User: I'm trying to understand a chemical problem. A small helical binder has to sit on a helical surface of FliJ, a bacterial flagellar protein. The site has a greasy strip (L43, L45, F46, Y50, F73, L77), but R39, E49, E57 and R66 put charges around it, and Q42, Q53 and N76 add polar groups. The binder must cover the grease without stranding those polar groups. These are the sequences I have.
Target, FliJ: MAPKPHPLQAAVQVAQSREEEAAKWLAEAQQRLAEQENRLQQLTLFRGEYANQFQQEGGSGISARRFQDYAAFLNNLDQGVAQSRRQLERLQQELQRKRQDWVQTHAKTKALEEVLARDRKARSRREDQREQRDSDERNLRGSNARPRSADGEGS
Starting binder, 64 residues: MDEIVRSMARMLLSGDNPWSVTMLRMMLEMFQEAYDQSTDPKEREILERAIEVAKAQLERAERR

Modelled complex:
């Protein structure tokens, strides 16, 4: 049976995986919002050009059928713009939820990484203290019976 | 496909309405974006035809 990783390292790896997943969802929500903003701008500009073109033509004797076509399509454009605005609001709310999710996973990852870093530092200090004590014992024994070939190694 | 893009395509393909150069360029941009995002063969076929018609009308309008 293979040895298991330290539980703290496993917890950090799980938190990192969850943060990466949340980052993917956040990025997707950001892209959907940007696409919807572009769509709203396109529709708004098109609606404005359509109304402007019709106003310029209105002084030249427009038939009743052409006026009816203009009014119907302008109404369709207004409805499309309104629908696009409502979708934008929904995507803004979704983005906020995904951002909050990522912030939570990021904070948990950072907290666990800090705990792991403190544990590593504490273990490194205990190891250094043990190495210093062992080195001191070797020097005391070496002063009694030092090997000749160890000249430059005292280090 | 967005309902307004479908309506634009329908009006363009009917041939009943004059469109300015500016509006034809805007419609082409919207049709191309819808085509690139669509996976429905029926939608793509409608958009290909609308793009062809818009380009032909744009070419005529620019010669005048």
């Amino acid at each position: 049976m293979a040895p298991k990783p330290h539980p703290l390292q496993a917890a950090v790896q799980v938190a990192q995986s969850r943060e990466e997943e949340a980052a993917k969802w956040l990025a997707e929500a950001q892209q959907r919002l940007a696409e919807q903003e572009n769509r709203l701008q396109q529709l708004t500009l098109f609606r404005g050009e359509y109304a402007n073109q019709f106003q310029q033509e209105g002084g030249s004797g427009i038939s009743a059928r052409r006026f009816q076509d203009y009014a119907a399509f302008l109404n369709n454009l207004d409805q499309g713009v309104a629908q696009s605005r409502r979708q934008l609001e929904r995507l803004q709310q979704e983005l906020q939820r995904k951002r909050q999710d990522w912030v939570q996973t990021h904070a948990k990852t950072k907290a666990l990484e800090e705990v792991l870093a403190r544990d590593r530092k504490a273990r490194s200090r205990r190891e250094d203290q043990r190495e210093q004590r062992d080195s001191d014992e070797r020097n005391l024994r070496g002063s009694n019976a030092r090997p000749r070939s160890a000249d430059g190694e005292g280090s | 496909m967005d309902e307004i893009v479908r309506s634009m395509a329908r009006m363009l393909l009917s041939g009943d309405n004059p469109w300015s150069v500016t509006m034809l360029r805007m419609m082409l941009e919207m049709f191309q974006e819808a085509y690139d995002q669509s996976t429905d063969p029926k939608e793509r076929e409608i958009l290909e035809r609308a793009i062809e018609v818009a380009k032909a009308q744009l070419e005529r309008a620019e010669r005048r």

Model: One caution first: every structure and every binding effect we discuss is computed, and nothing here has been measured at the bench. In the starting model, the binder's helix 1 lies over F73, N76 and L77, its helix 2 runs along F46, and the loop between them sits near Y50 and Q53. That design is the current lead until a substitution is predicted to beat it.

User: Step 1 is M8E. M8 is in the binder's helix 1, packed against the target's F46 and F73. Does M8E weaken or strengthen predicted binding to the target?

Model: It weakens it, by a large margin in the predictions, so M8 stays. The model no longer places the binder with any confidence, which leaves no new contacts to read. A likely reason is that E8 would bring a negative charge to a spot where two aromatic rings had a greasy partner.

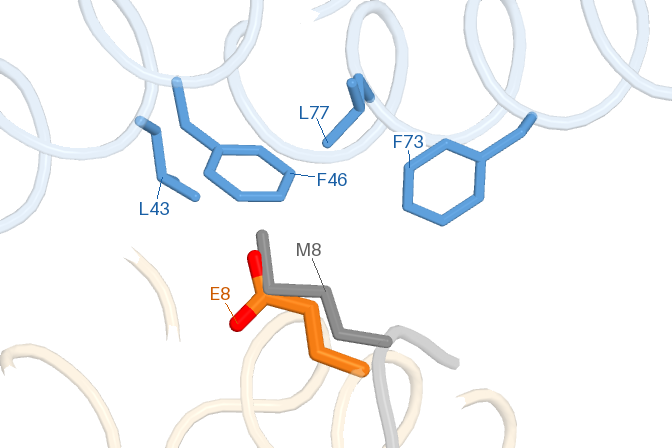
M8E in close-up, with the target's L43, F46, F73 and L77 in blue, the old side chain in gray and the new one in orange. Each close-up shows one of several predicted models, with close polar atoms joined by dashes; the text follows the consensus of the predictions, so the two can differ.

User: Step 2 is a pair, I4W/M8F. I4 starts helix 1 and touches L43, N76 and L77 of the target; M8 is the residue we just discussed. Claim: the I4W/M8F variant is predicted to be a better binder than the current lead. Agree or disagree?

Model: Disagree; it is predicted to bind far worse, and the lead is unchanged. Once again the model finds no placement it trusts. Both new side chains are nonpolar, so lost greasiness is not the explanation. Their larger, rigid rings may not fit where I4 and M8 did, but the pair was tried together, so I can't say which one does the harm.

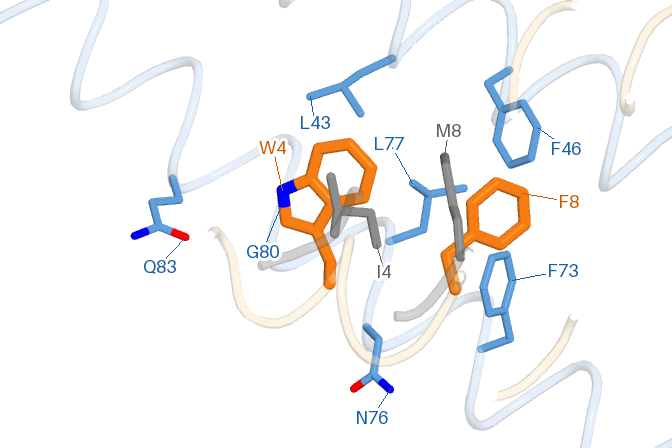
I4W and M8F beside the target's L43, F46, F73, N76, L77, G80 and Q83.

User: Step 3 is S20L/M23R. S20 is in the loop, and its backbone hydrogen-bonds to the target's Q53. M23, early in helix 2, packs against F46, E49, Y50 and Q53. Should this variant be considered a downgrade from the current lead, as far as the predictions can tell?

Model: Yes, a severe downgrade in the predictions, so neither substitution is kept. The binding pose is lost, and the new contacts with it. R23 could in principle pair with E49, but it would also put a charge against F46 and Y50. L20 replaces a small polar residue with a bulky greasy one. Either could be at fault, since they were not separated.

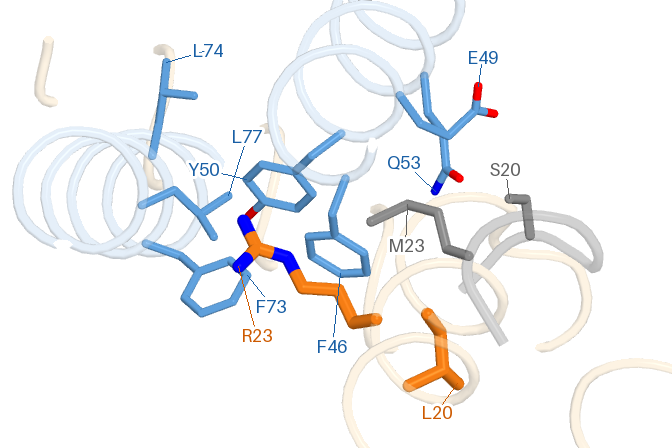
S20L and M23R, laid onto the earlier design's pose, with the target's F46, E49, Y50, Q53, F73, L74 and L77.

User: Step 4 is E33T. E33 is further along helix 2, where it hydrogen-bonds to the target's Q42. Could E33T give the binder a tighter predicted hold on the target?

Model: No, the predicted hold stays similar, and the current lead keeps E33. T33 makes no lasting contact with the target, so the bond to Q42 is gone at little computed cost. That suggests a single polar contact here adds little to the predicted affinity.

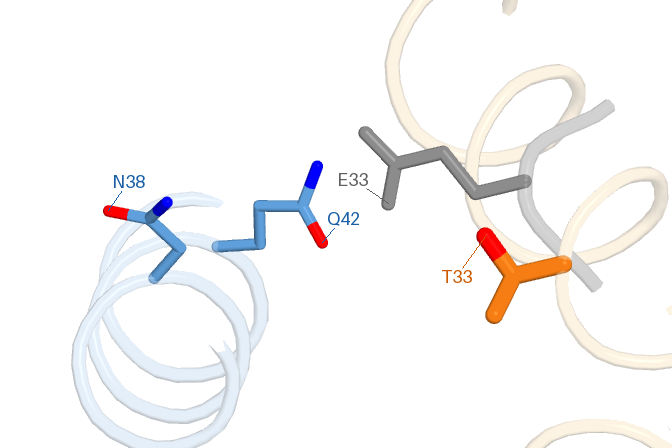
E33T near the target's N38 and Q42.

User: Step 5 is N17D/E33D. N17 is in the loop, only just within reach of the target's R66, and E33 still bonds to Q42. Does the pair weaken or strengthen predicted binding?

Model: Neither; the prediction is steady, and the pair is not carried forward. D17 now forms a salt bridge with R66, as opposite charges would allow, and D33 keeps the hydrogen bond to Q42. The extra salt bridge brings no visible gain, perhaps because pulling water off two charged groups costs about as much as the pairing returns.

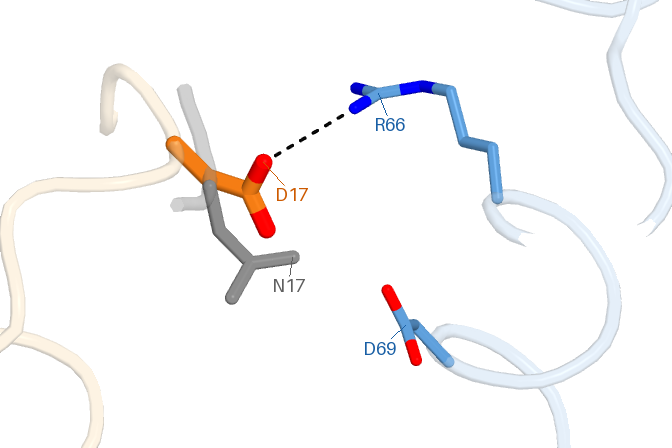
N17D in the loop, with the target's R66 and D69.

User: Step 6 is I4V/M30F. I4 touches L43, N76 and L77, while M30, in helix 2, packs on F46. Claim: this variant is predicted to bind better than the current lead. Agree or disagree?

Model: Agree, it is predicted to bind better, so I4V/M30F becomes the current lead. V4 now rests on G80, and F30 lies against Q42 and L43. Elsewhere, S7 packs on N76 and hydrogen-bonds to it, and E33 forms a salt bridge with R39. The smaller V4 and the broad ring of F30 may let the helices settle differently, but the two came together, so the credit can't be divided.

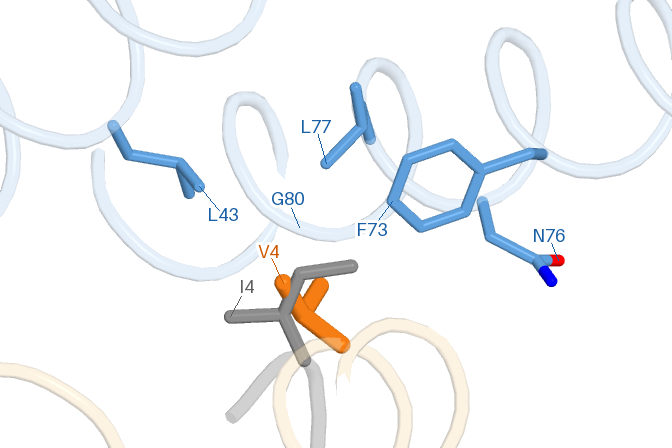
I4V at the start of helix 1, with the target's L43, F73, N76, L77 and G80.

User: Step 7 is P18K, tried on that new lead. P18 is in the loop, and its backbone hydrogen-bonds to Q53. Would you expect P18K to be a downgrade?

Model: No, essentially a lateral move in the predictions, and P18 stays. K18 makes the same backbone hydrogen bond to Q53. Since that bond doesn't use the side chain, it makes sense that swapping the side chain changes little.

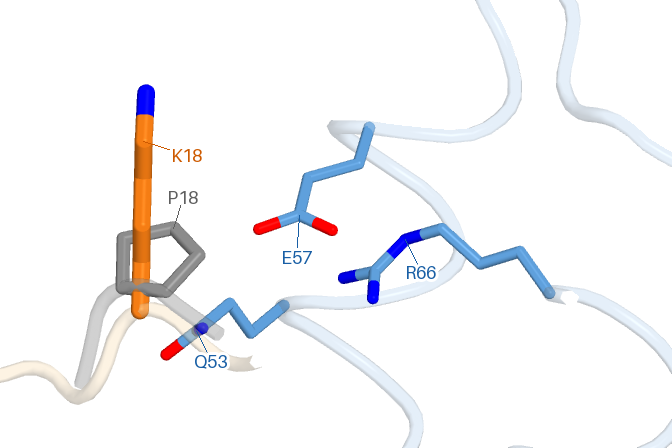
P18K in the loop, with the target's Q53, E57 and R66.

User: Step 8 is E33D by itself. In the current lead, E33 forms a salt bridge with the target's R39. Could the shorter acid give a tighter predicted hold?

Model: No, the predicted hold is about the same, so E33 remains. D33 has no lasting contact with the target; its side chain is shorter and probably falls short of R39. Meanwhile the backbone of S20 picks up a hydrogen bond to Q53. As with E33T, losing the polar contact at this position hardly registers.

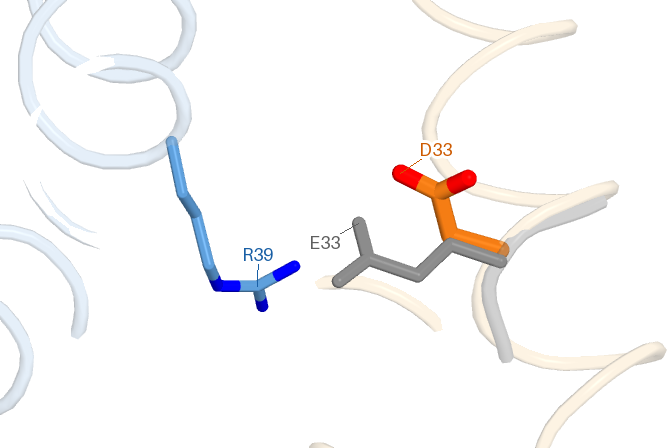
E33D beside the target's R39.

User: Step 9 is P18R/F30Q. P18 offers its backbone to Q53, and F30 packs on Q42 and L43. Does this pair weaken or strengthen predicted binding?

Model: Neither, it's steady, and the lead keeps P18 and F30. R18 preserves the backbone bond to Q53, while Q30 is left with only a slight touch on Q42. M11 now packs on the target's D69, and the backbone of D16 bonds to R66, though D16 also sits near D69, a like charge. Those shifts may offset the lost packing at position 30, but the contacts don't settle it.

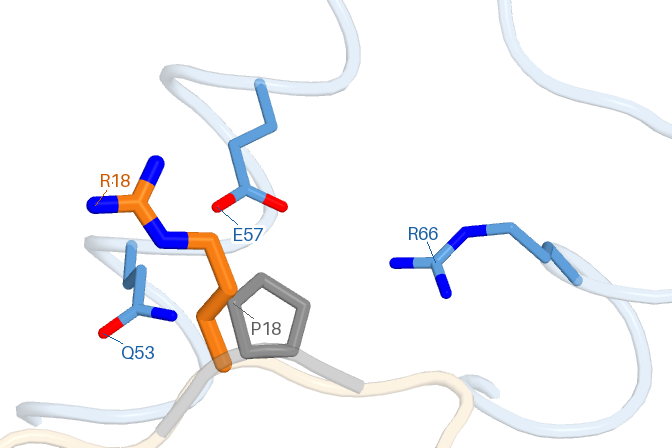
P18R in the loop, with the target's Q53, E57 and R66.

User: Step 10 is V4H. V4 rests on G80 at the start of helix 1. Claim: V4H is predicted to be a better binder than the current lead. Agree or disagree?

Model: Disagree; it's predicted to be about equal, and V4 stays. H4 packs on both L43 and G80, and F30 now also reaches F46. A medium-sized, partly polar ring seems to be tolerated here, but the added contacts earn no predicted advantage.

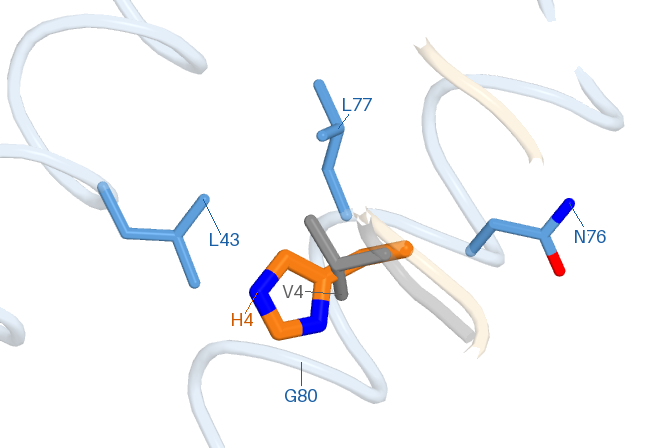
V4H near the target's L43, N76, L77 and G80.

User: Step 11 is D16F/S20L, both in the loop. D16 comes only marginally close to R66, and S20 does little more than brush E49 and Q53. With so little contact at stake, is this variant a predicted downgrade?

Model: Yes, and a large one, so both loop residues stay as they were. The model has no confident placement for this variant, despite the modest contacts being replaced. Two bulky greasy side chains have taken the place of polar ones in a loop facing charged and polar groups, which may disturb it. S20L also featured in the failed pair with M23R, which makes it suspect, but it has never been tested alone.

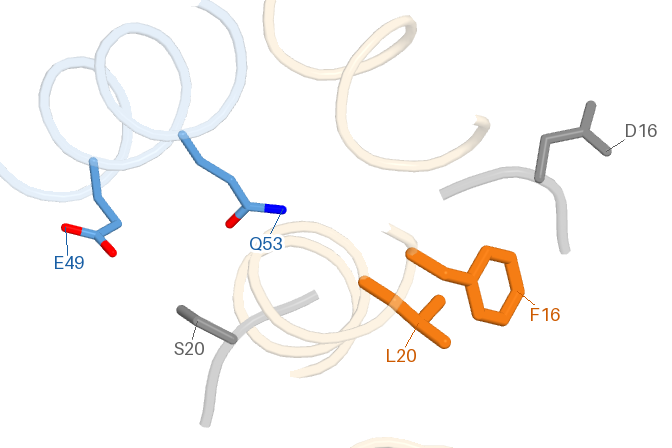
D16F and S20L, laid onto the earlier design's pose, with the target's E49 and Q53.

User: Step 12 is S7T. S7, in helix 1, packs on F73 and N76 and hydrogen-bonds to N76. Could S7T give a tighter predicted hold?

Model: No, the predicted hold stays similar, and S7 is retained. T7 still packs on F73 but loses N76 altogether. In exchange, T22 packs on E49 and F30 on F46. Those gains may make up for the missing bond, which would explain the even result.

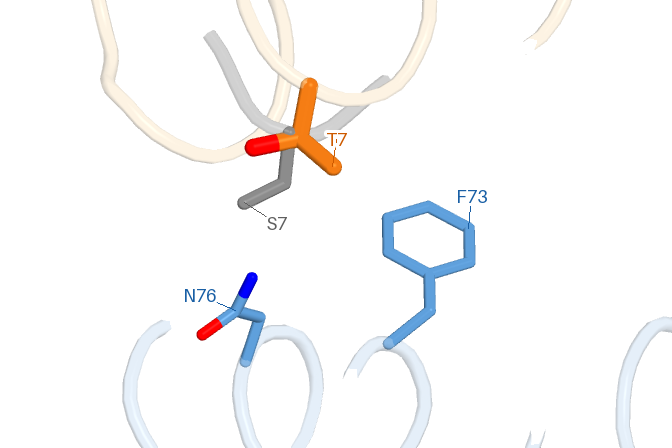
S7T with the target's F73 and N76.

User: Step 13 is M11F. M11 sits further along helix 1 and packs on F73. Does a ring here weaken or strengthen predicted binding?

Model: Neither; it's predicted to be steady, so M11 stays. F11 packs on F73 just as M11 did, one nonpolar side chain standing in for another. T22 gains contact with E49 and F30 with F46, without a clear benefit.

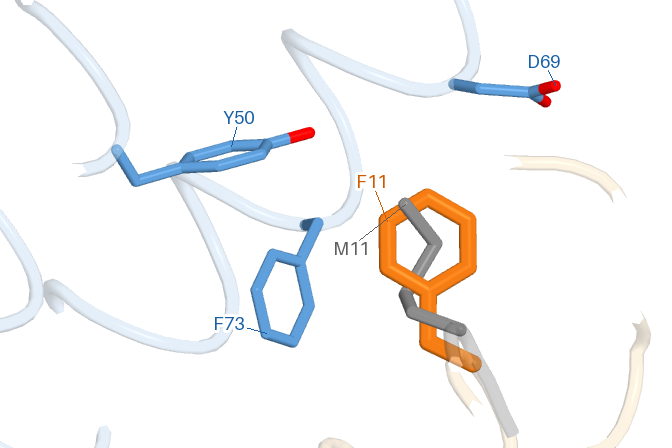
M11F with the target's Y50, D69 and F73.

User: Step 14 is M11R, at the same position against F73. D69 is nearby on the target. Claim: M11R is predicted to bind better than the current lead. Agree or disagree?

Model: Disagree; it comes out about equal, and the lead doesn't change. R11 forms a salt bridge with D69 and still packs on F73, while S7 loses its packing on N76. An arginine has a long enough carbon chain to lie along a ring while its charge finds an acid, which may be why this swap is tolerated.

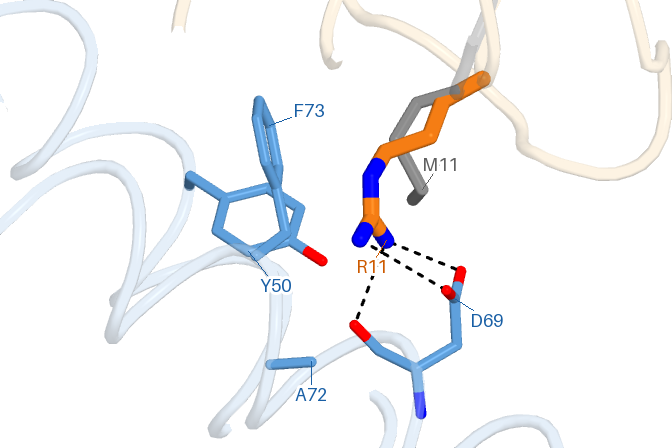
M11R with the target's Y50, D69, A72 and F73.

User: Step 15 is M11Y, again replacing the methionine that packs on F73. Is it a predicted downgrade?

Model: No, another lateral move by the predictions, with M11 kept. Y11 packs on F73, and the backbone of S20 gains a hydrogen bond to Q53. F, R and Y have now all held that contact with F73, so position 11 appears to accept any large side chain that can cover the ring.

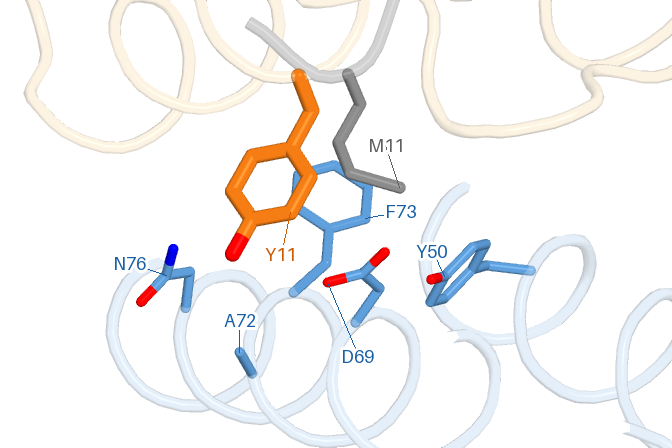
M11Y with the target's Y50, D69, A72, F73 and N76.

User: Step 16 is M26I. M26 is in the middle of helix 2, packed on L45 and F46. Could M26I give the binder a tighter predicted hold?

Model: Yes, a tighter hold is predicted, and M26I joins I4V/M30F in the current lead. I26 keeps L45 and F46 and adds Q42. In the loop, N17 hydrogen-bonds to Q53, S20 hydrogen-bonds to E49, and W19 packs on F46; F30 gives up Q42. Isoleucine is as greasy as the site asks and less floppy than methionine, so it may hold its place at lower cost. This substitution was made alone, so the predicted gain belongs to it.

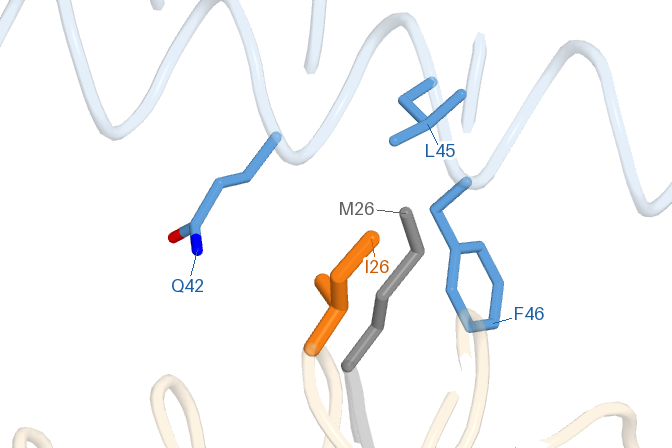
M26I with the target's Q42, L45 and F46.

User: Step 17 is E62L, near the end of helix 3. E62 has no lasting contact with the target. Does E62L weaken or strengthen predicted binding?

Model: Neither, the prediction holds steady, and E62 stays. L62 doesn't contact the target either, so there is little reason for binding to shift.

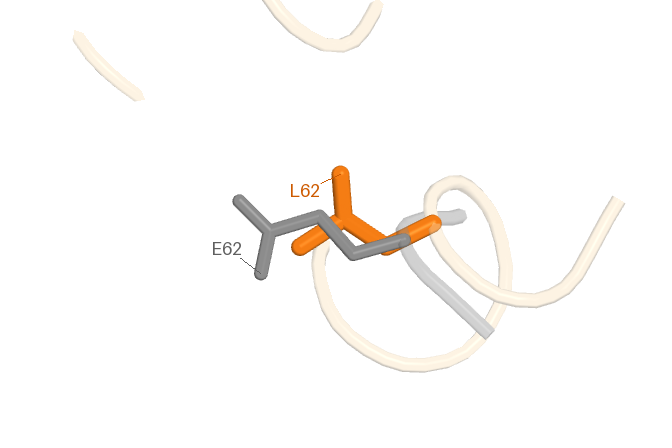
E62L in helix 3, with no target residue close enough to be drawn.

User: Step 18 is V5T. V5, in helix 1, has only a slight contact with the target's R39. Claim: V5T is predicted to be a better binder than the current lead. Agree or disagree?

Model: Disagree; the two are predicted to be about equal, and V5 is kept. T5 makes the same slight contact with R39. The two side chains are close in size, and the position seems to lie at the margin of the interface.

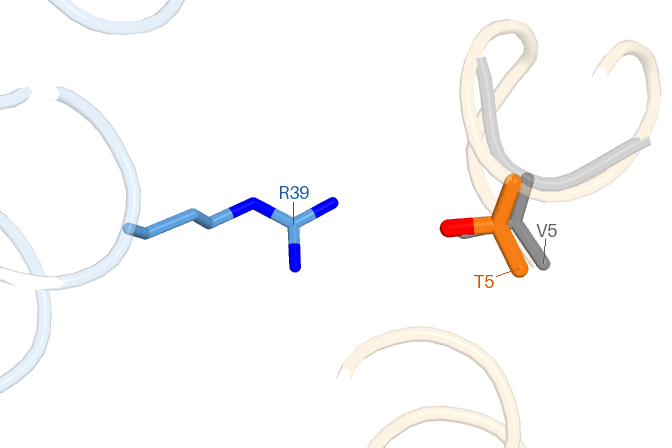
V5T beside the target's R39.

User: So which design comes out on top overall, and what does it look like?

Model: It's the lead from step 16, the starting binder with I4V, M26I and M30F, and it is predicted to be far better than the start.
Final binder: MDEVVRSMARMLLSGDNPWSVTMLRIMLEFFQEAYDQSTDPKEREILERAIEVAKAQLERAERR

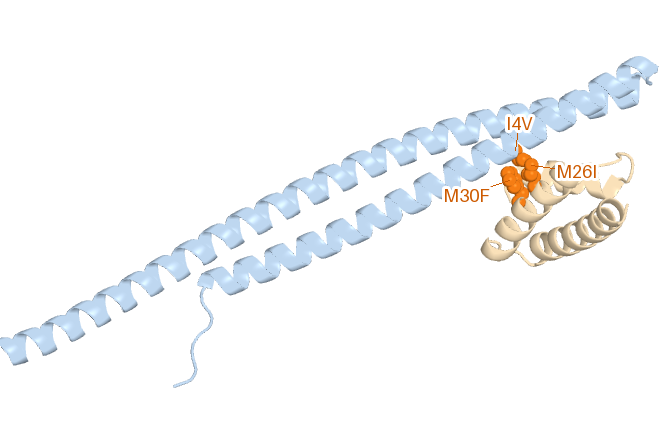
The whole final complex, with the target in pale blue, the binder in pale orange and the changed side chains as orange spheres.

User: What does this target want from a binder, then?

Model: The predictions favor a greasy core over F46 and F73. M8 covers both, and its neighbors M11, W19, M23, I26 and M27 share the work. Position 8 should stay nonpolar: a negative charge there was ruinous in the model, and F8 failed alongside W4. Position 26 favors a compact greasy side chain such as isoleucine.

At position 4 the predictions accept modest side chains, V or H, and caution against W, though W4 was only tried with F8. F30 is a reasonable choice over R39 and L43, but its benefit was never separated from that of V4, and Q30 held even when paired with R18. Position 11 has freedom as long as the side chain still covers F73.

In the loop, the backbone at position 18 matters more than its side chain, since P, K and R all keep the bond to Q53. S20 is best left small and polar, because both pairs containing L20 lost the pose, with the doubt that a partner may have been to blame. The same doubt applies to R23 and F16.

Around the rim, polar contacts such as E33 with R39 or D17 with R66 look optional: gaining or losing them barely moved the predictions. So the computed advice is to fit the greasy center first, keep charge and excess bulk out of it, and treat salt bridges at the edge as extras.